# Substitutions in a minibinder against a Saprospirales NUDIX hydrolase

The target is a NUDIX hydrolase from Saprospirales.

Target sequence: MVILRHQQHFLLLKRIKPPYVGSYLPVGGKLEPFEDPRTAAIRELKEETGLEITALKYGGSLMESSPIDYNWQCNIYIADIDFIVPPPCPEGDLEWIAFADVPNVPTPPTDFTVYQYLMEEKPFAFNAVYDAEMNLVFMDEELTGIRILG

Starting binder: MAKRYRVYLLFDESLKEEAKKVADEIIAELKKEDPDAEIKVQYFAISKDGKPVSVTRNHKPLSGNSFNPKIVLKKTIKEGDIEIDVTIQEV

Predicted structure:
């Protein structure tokens, strides 16, 4: 997962397909076989935006689990880029979102906390636990031991 | 359906008031051609010390999704010490 940043704005993807239709998410996708998370982030960024950026900063991790078949780890990278006009994207509508506007747009609950930590340049390792209906039960920040949600 | 536009303004933070005036003129011109146009203006200001500065006018996100965005204007306004980069994207 890659979060693009310029002048206190994130370039986020308003999704047109499940999950989270109409919500603002980072660019990203699943690892391919024999692919490390940084290589995957560079590849997905090029595929979805056409940008060839390799100087990614590691922002943190989001670990997700549930009693059903949902158990994921997401590595979150950040890239400081020059301004671009948002290109077409097959996964949705790429849009610059100002930091001040992040609370005012639909986001997944876990992603909202990620954006806040990145705006404050704080490291994170989030542990998010869901119930069988995919409702967030709690989220902890593991580096500090703080309960964020739940 | 009404046309939808994203307007991007890039400028030095000292030009904040000039950028707002340029935005108002662009909105008026776009609405002259399409009175029902939905227009989102975004300001990308840079401080003298290189730190980014957000200049926010409470613009809500545009309705719906953009399937085929295109640039309809890209220019730099230069008048004396005023330099404002303008991009208009129809979405």
């Amino acid at each position: 997962m890659v979060i693009l940043r310029h002048q206190q704005h994130f370039l986020l993807l308003k999704r047109i397909k499940p999950p989270y239709v109409g919500s603002y998410l980072p660019v990203g996708g699943k690892l391919e076989p024999f692919e490390d998370p940084r290589t995957a982030a560079i590849r997905e960024l090029k595929e979805e935006t056409g940008l060839e950026i390799t100087a990614l900063k590691y922002g943190g991790s989001l670990m997700e689990s549930s009693p059903i078949d949902y158990n994921w780890q997401c590595n979150i990278y950040i890239a400081d880029i020059d301004f671009i006009v948002p290109p077409p994207c097959p996964e949705g509508d790429l849009e610059w979102i100002a930091f001040a506007d992040v609370p005012n747009v639909p986001t997944p609950p876990t992603d909202f906390t990620v954006y806040q930590y990145l705006m404050e340049e704080k490291p994170f390792a989030f542990n998010a636990v869901y119930d069988a209906e995919m409702n967030l039960v709690f989220m902890d920040e593991e580096l500090t031991g703080i309960r964020i949600l739940g | 359906m009404a046309k939808r536009y994203r307007v991007y303004l890039l400028f030095d933070e000292s030009l904040k008031e000039e950028a707002k005036k340029v935005a108002d003129e662009i909105i008026a011109e776009l609405k002259k051609e399409d009175p029902d146009a939905e227009i989102k203006v975004q300001y990308f200001a840079i401080s003298k010390d290189g730190k980014p500065v957000s200049v926010t006018r409470n613009h809500k996100p545009l309705s719906g999704n953009s399937f085929n965005p295109k640039i309809v204007l890209k220019k730099t306004i230069k008048e004396g010490d005023i330099e404002i980069d303008v991009t208009i994207q129809e979405v």

All structures and binding outcomes here are computed predictions, not laboratory measurements.

Variant 1. Changing the binder's phenylalanine 44 to tyrosine, isoleucine 46 to leucine and threonine 87 to phenylalanine is predicted to weaken binding relative to the starting design, our first reference. Phe44, on strand 2, originally rests against the target's His6, His9, Phe83 and Trp96, and Thr87 against target Val85. The variant cannot be placed reliably, so its contacts are unknown.

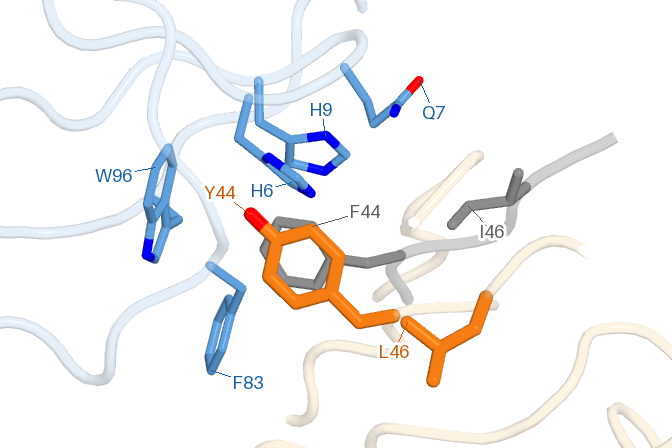
Phenylalanine 44 to tyrosine and isoleucine 46 to leucine near target Gln7, Phe83 and Trp96, with old side chains gray, new ones orange and target residues blue. The close-ups each come from a single predicted structure, whose polar contacts are dashed; only those that persist from model to model count as bonds in the text.

Variant 2. With phenylalanine 44 to asparagine and leucine 62 to tyrosine, the design is predicted to bind far worse. No dependable pose emerges. Loop residue Leu62 bonds to target Lys14 through its backbone, which tyrosine could also supply, so the likelier problem is a small polar Asn44 among aromatic neighbours.

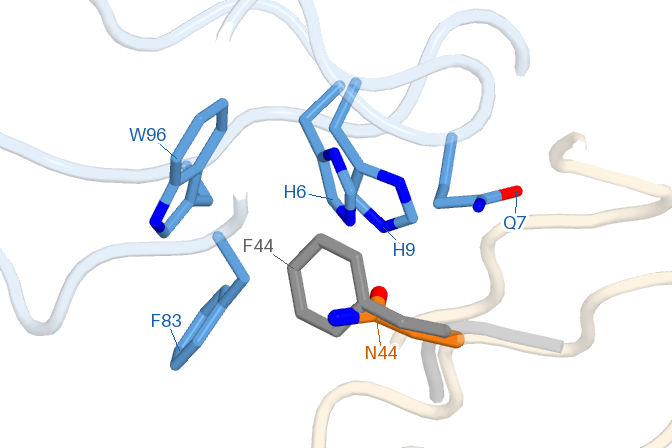
Phenylalanine 44 to asparagine, overlaid on the reference pose beside target His6, His9, Phe83 and Trp96.

Variant 3. Substituting asparagine 65 to tyrosine and phenylalanine 67 to lysine improves the modelled interface. In this binder loop, Tyr65 keeps asparagine's contacts with target Lys14 and Ile16, adds Arg15 and Asp93, and hydrogen-bonds to the backbones of Arg15 and Gly22. Lys67 gives up phenylalanine's contact with target Ile16, suggesting without proving that tyrosine supplies the gain. This becomes the reference.

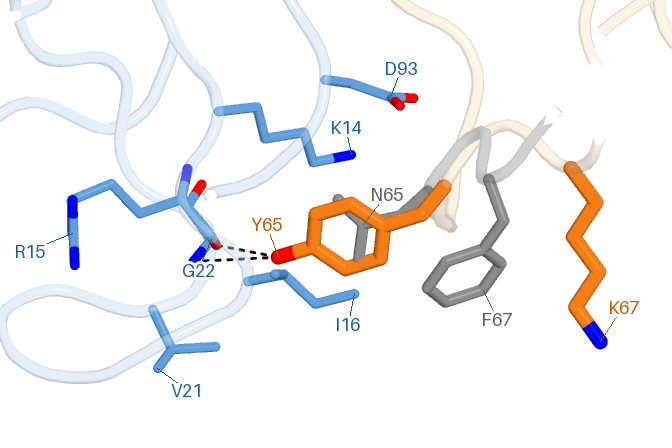
Asparagine 65 to tyrosine and phenylalanine 67 to lysine beside target Lys14, Arg15, Ile16 and Gly22.

Variant 4. Arginine 6 to tryptophan, tyrosine 43 to phenylalanine, alanine 45 to proline and glycine 64 to alanine are expected to give a much weaker binder. Its placement is uncertain. Tryptophan cannot reproduce Arg6's salt bridges from strand 1 to target Asp93 and Glu95, while proline may distort strand 2 and alanine may constrain the loop.

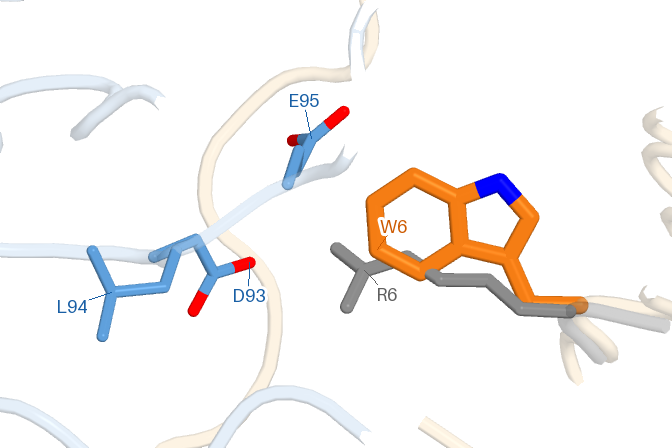
Arginine 6 to tryptophan, overlaid on the reference pose near target Asp93, Leu94 and Glu95.

Variant 5. After leucine 10 to glutamate and valine 53 to phenylalanine, the modelled interface deteriorates. Glu10 still leans on target Phe83, and Phe53 finds no lasting partner. The binder's Asn58 loses a hydrogen bond to target His9 while its Arg6 gains one to target Leu94, so the contacts offer no clear explanation.

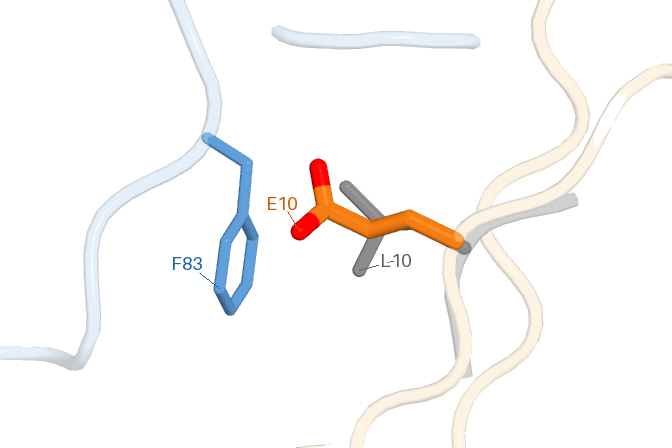
Leucine 10 to glutamate beside target Phe83.

Variant 6. A design carrying arginine 6 to leucine, leucine 10 to isoleucine and arginine 57 to leucine is predicted to bind worse. Ile10 stays against target Phe83 and Leu57 meets target Ala98, but Leu6 forfeits the salt bridges to target Asp93 and Glu95. Lost charge pairing plausibly outweighs the added packing.

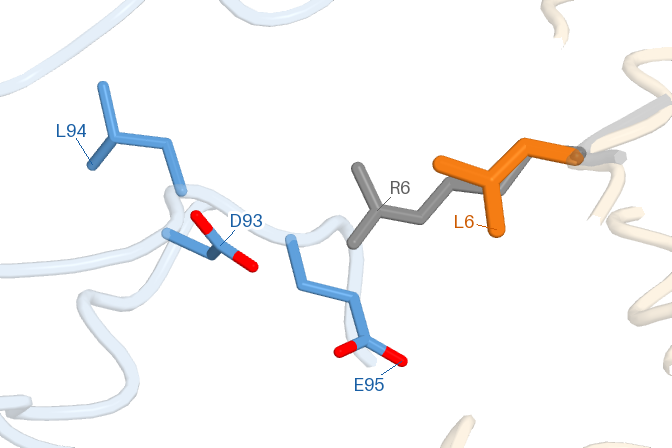
Arginine 6 to leucine near target Asp93, Leu94 and Glu95.

Variant 7. Combining leucine 10 to glutamate, lysine 40 to arginine and valine 53 to phenylalanine is expected to make a stronger binder. Only Arg40 distinguishes it from variant 5, so arginine earns the credit in this setting. From strand 2 it keeps lysine's salt bridge to target Glu95 and adds a hydrogen bond to the Trp96 backbone, as its broad guanidinium group allows. Glu10 also bonds to target His6. All three substitutions enter the reference.

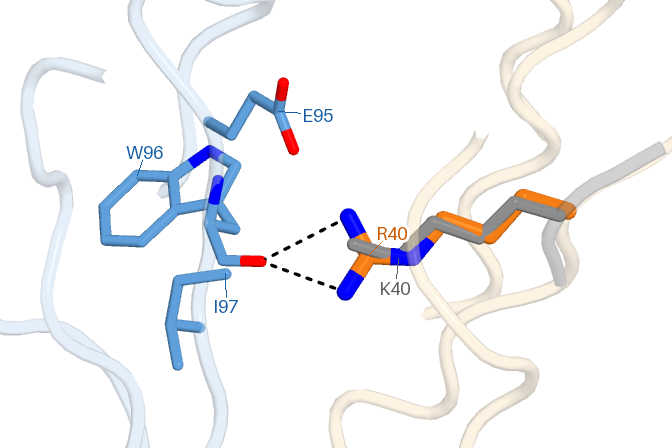
Lysine 40 to arginine beside target Glu95, Trp96 and Ile97.

Variant 8. The modelled interface deteriorates sharply with arginine 40 to isoleucine and serine 47 to asparagine. Short, nonpolar Ile40 loses the links to target Glu95 and Trp96, and binder Tyr8 also parts from Trp96. Since Ser47 only grazes target Gln7, position 40 is the likelier cause.

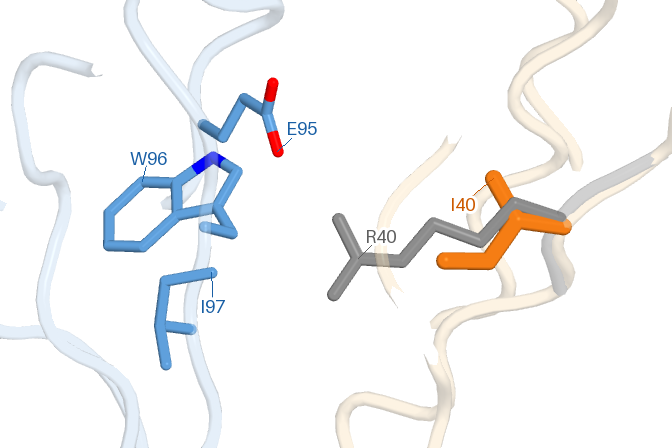
Arginine 40 to isoleucine near target Glu95, Trp96 and Ile97.

Variant 9. Together, arginine 40 to leucine, isoleucine 46 to leucine, serine 63 to aspartate and tyrosine 65 to phenylalanine make predicted binding much worse. Leu40 disengages from the target. Phe65 preserves the ring's packing but, lacking a hydroxyl, drops the hydrogen bonds to target Arg15 and Gly22. Either loss could matter.

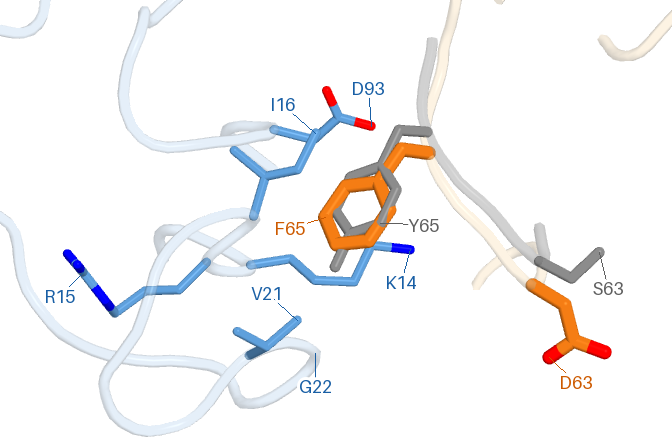
Tyrosine 65 to phenylalanine and serine 63 to aspartate near target Lys14, Arg15 and Gly22.

Variant 10. With leucine 15 to aspartate, glutamine 42 to threonine, isoleucine 46 to lysine and asparagine 58 to aspartate, the design is predicted to bind better. Thr42 trades glutamine's contacts with target Trp96 for packing against His9. Lys46 stays on target Gln7, now joined by binder Phe44, and Asp15 makes no lasting contact. Asp58 keeps the hydrogen bond to target His9 but sits near the like-charged Asp101, and binder Arg40 loses its salt bridge. These mixed changes do not readily explain the gain. All four substitutions are carried into the reference.

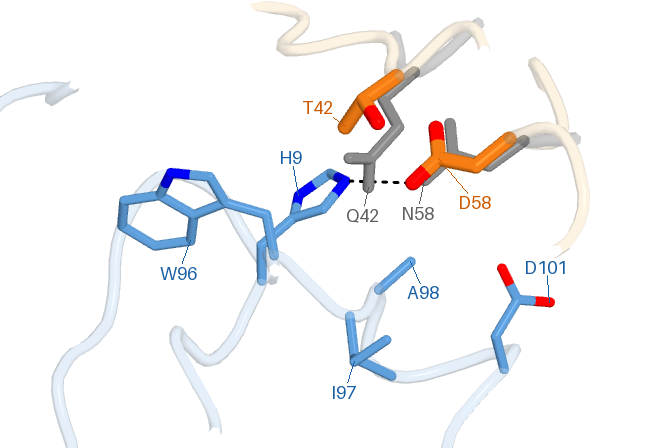
Asparagine 58 to aspartate and glutamine 42 to threonine near target His9, Trp96 and Asp101.

Variant 11. Serine 54 to leucine, arginine 57 to threonine and aspartate 58 to isoleucine are expected to yield a far weaker binder. This loop loses Arg57's salt bridge to target Asp101 and Asp58's hydrogen bond to target His9. Ile58 instead sets hydrocarbon against the charged Asp101, probably a poor exchange.

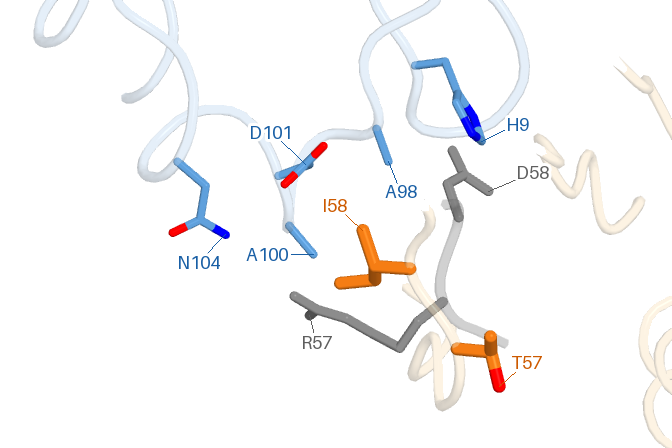
Aspartate 58 to isoleucine and arginine 57 to threonine near target His9 and Asp101.

Variant 12. On changing tyrosine 43 to serine, lysine 46 to serine, leucine 62 to glutamate and threonine 87 to methionine, the modelled interface deteriorates greatly. In the reference, Lys46 meets target Gln7 and Leu62 bonds to target Lys14, while the other two only brush the surface. Without a trustworthy pose, the cause stays unresolved.

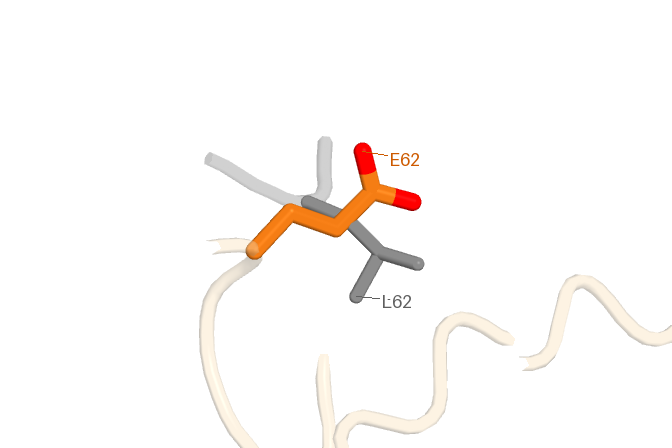
Leucine 62 to glutamate, with no target residue near enough to draw.

Variant 13. Tyrosine 8 to leucine, aspartate 58 to phenylalanine, leucine 62 to glutamate and isoleucine 71 to tryptophan produce a design predicted to bind far worse. It has no reliable placement. Leucine may fail to span target Phe83, Pro86 and Trp96 as Tyr8 does, and tryptophan may crowd the spot where Ile71 meets target Val85.

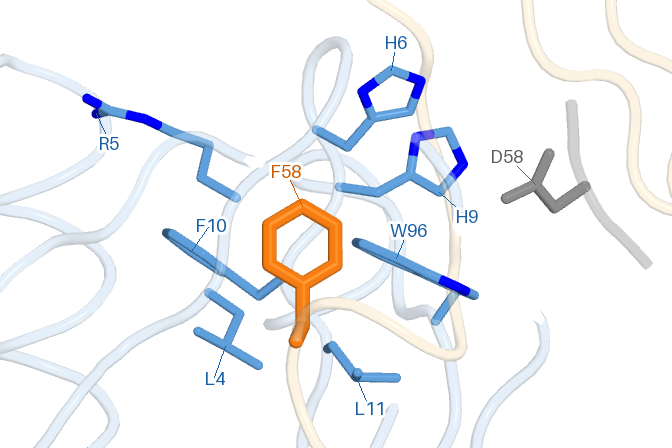
Aspartate 58 to phenylalanine, overlaid on the reference pose near target His6, His9 and Trp96.

Variant 14. Phenylalanine 53 to serine and arginine 57 to lysine leave predicted binding essentially unchanged. Neither residue at 53 holds the target, and Lys57 loses the salt bridge to target Asp101. That bridge therefore seems dispensable, and unlikely to explain variant 11 alone. The reference is retained.

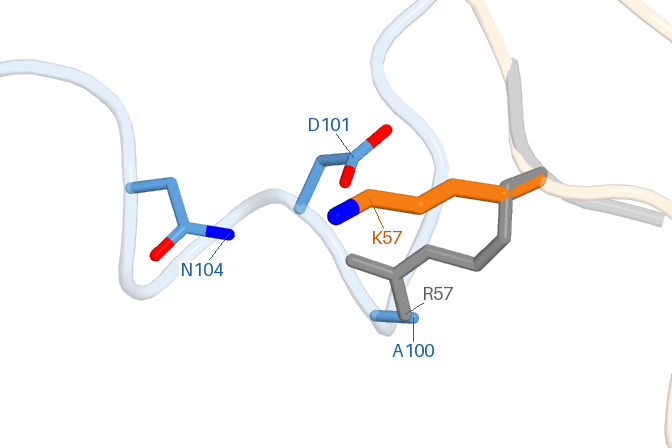
Arginine 57 to lysine near target Ala100, Asp101 and Asn104.

Variant 15. Serine 63 to glutamate with glycine 64 to serine makes the modelled interface deteriorate severely. The backbone hydrogen bond to target Lys14 shifts from binder position 64 to 63, and binder Arg40 regains its salt bridge. These contacts hardly account for so large a drop; perhaps the loop needs a backbone shape that glycine adopts most easily.

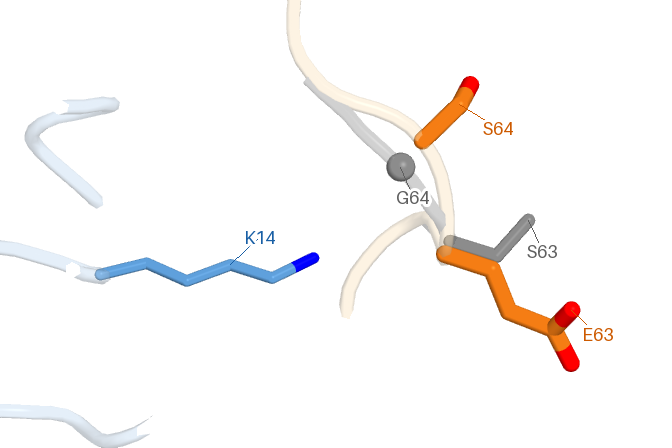
Glycine 64 to serine and serine 63 to glutamate beside target Lys14.

Variant 16. With tyrosine 8 to arginine and tyrosine 65 to alanine, the design is expected to be a much weaker binder. Its pose is unresolved. Two aromatic contacts are removed at once, one at target Phe83, Pro86 and Trp96 and one along target Lys14 to Ile16, so their contributions cannot be separated.

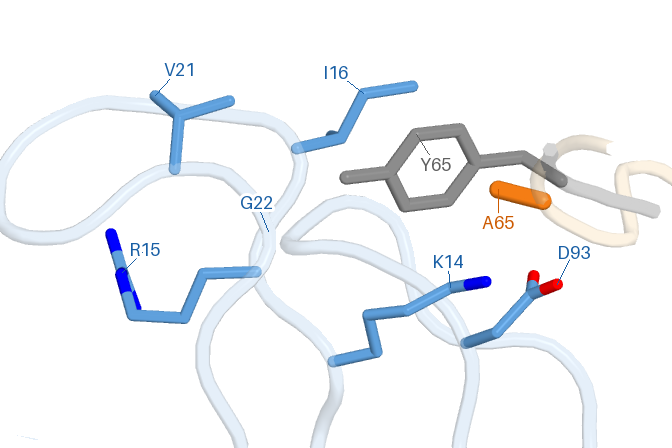
Tyrosine 65 to alanine, overlaid on the reference pose beside target Lys14, Arg15 and Ile16.

Variant 17. Changing arginine 6 to asparagine, arginine 40 to asparagine and glycine 64 to tyrosine greatly worsens predicted binding. No convincing complex results. Short, neutral asparagines probably cannot replace the arginines along target Asp93 to Trp96, and tyrosine may disturb the loop at target Lys14.

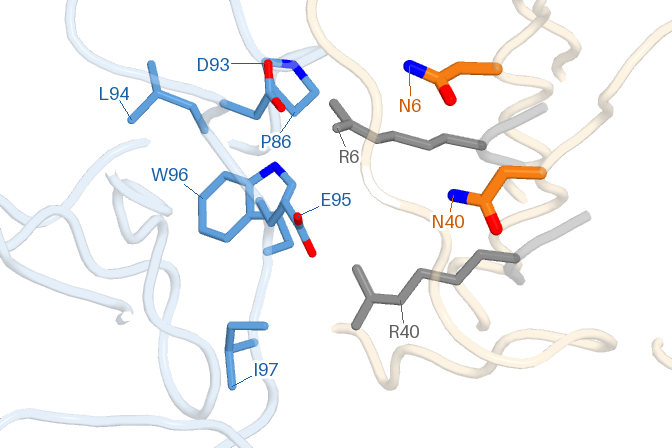
Arginine 6 to asparagine and arginine 40 to asparagine near target Asp93, Glu95 and Trp96.

Variant 18. A design with glutamate 10 to methionine and glycine 64 to aspartate is predicted to bind far worse. It cannot be positioned with confidence. Leucine, isoleucine and glutamate at position 10 all reach target Phe83, so suspicion falls on losing Gly64, although no variant changes that glycine alone.

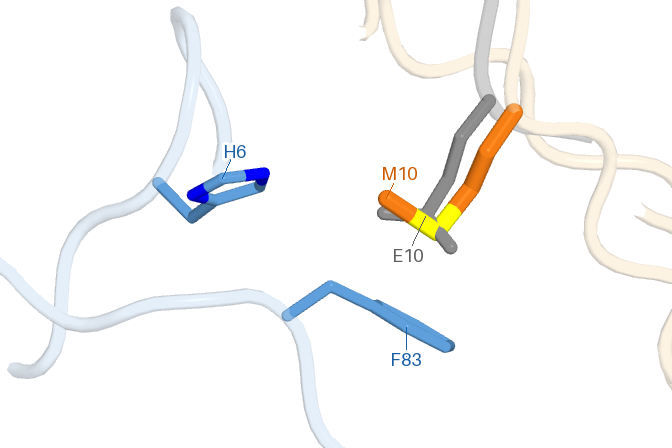
Glutamate 10 to methionine near target His6 and Phe83.

The best design overall is variant 10, which includes the substitutions from variants 3 and 7 and is predicted to bind far better than the start, with a confidently modelled interface.

Final binder: MAKRYRVYLEFDESDKEEAKKVADEIIAELKKEDPDAEIRVTYFAKSKDGKPFSVTRDHKPLSGYSKNPKIVLKKTIKEGDIEIDVTIQEV

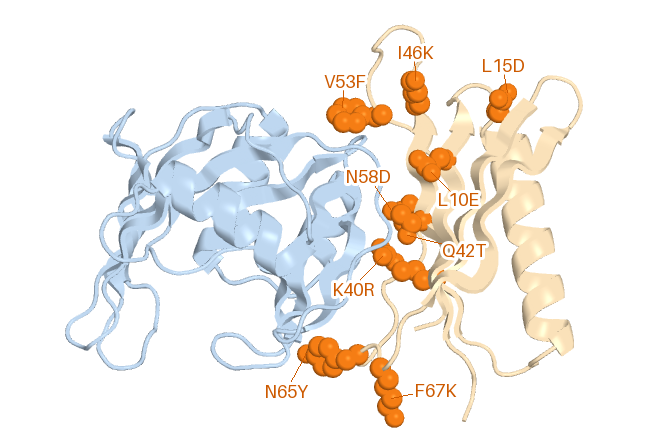
The final complex, with the target pale blue, the binder pale orange and side chains that differ from the start as orange spheres.

The predictions favor arginine at binder positions 6 and 40, facing the target strand from Asp93 to Trp96. Arg6 pairs with its acidic side chains, and both arginines hydrogen-bond to its backbone. They also favor aromatic Tyr8 and Phe44 against target Phe83 and Trp96, and Tyr65, whose ring and hydroxyl suit the site around target Arg15 and Gly22. Supporting contacts come from a polar residue at 58 beside target His9, from Ile71 and Gln89 on target Val85, and from the loop backbone at 62, 64 and 66, which holds target Lys14 and Asp93.

Designs fare worse in the predictions when they replace either arginine with a neutral residue, remove those rings, or give position 64 a side chain, whereas positions 53 and 57 appear more tolerant. Only lysine 40 to arginine is isolated by a direct comparison, so the other preferences remain inferences from grouped substitutions.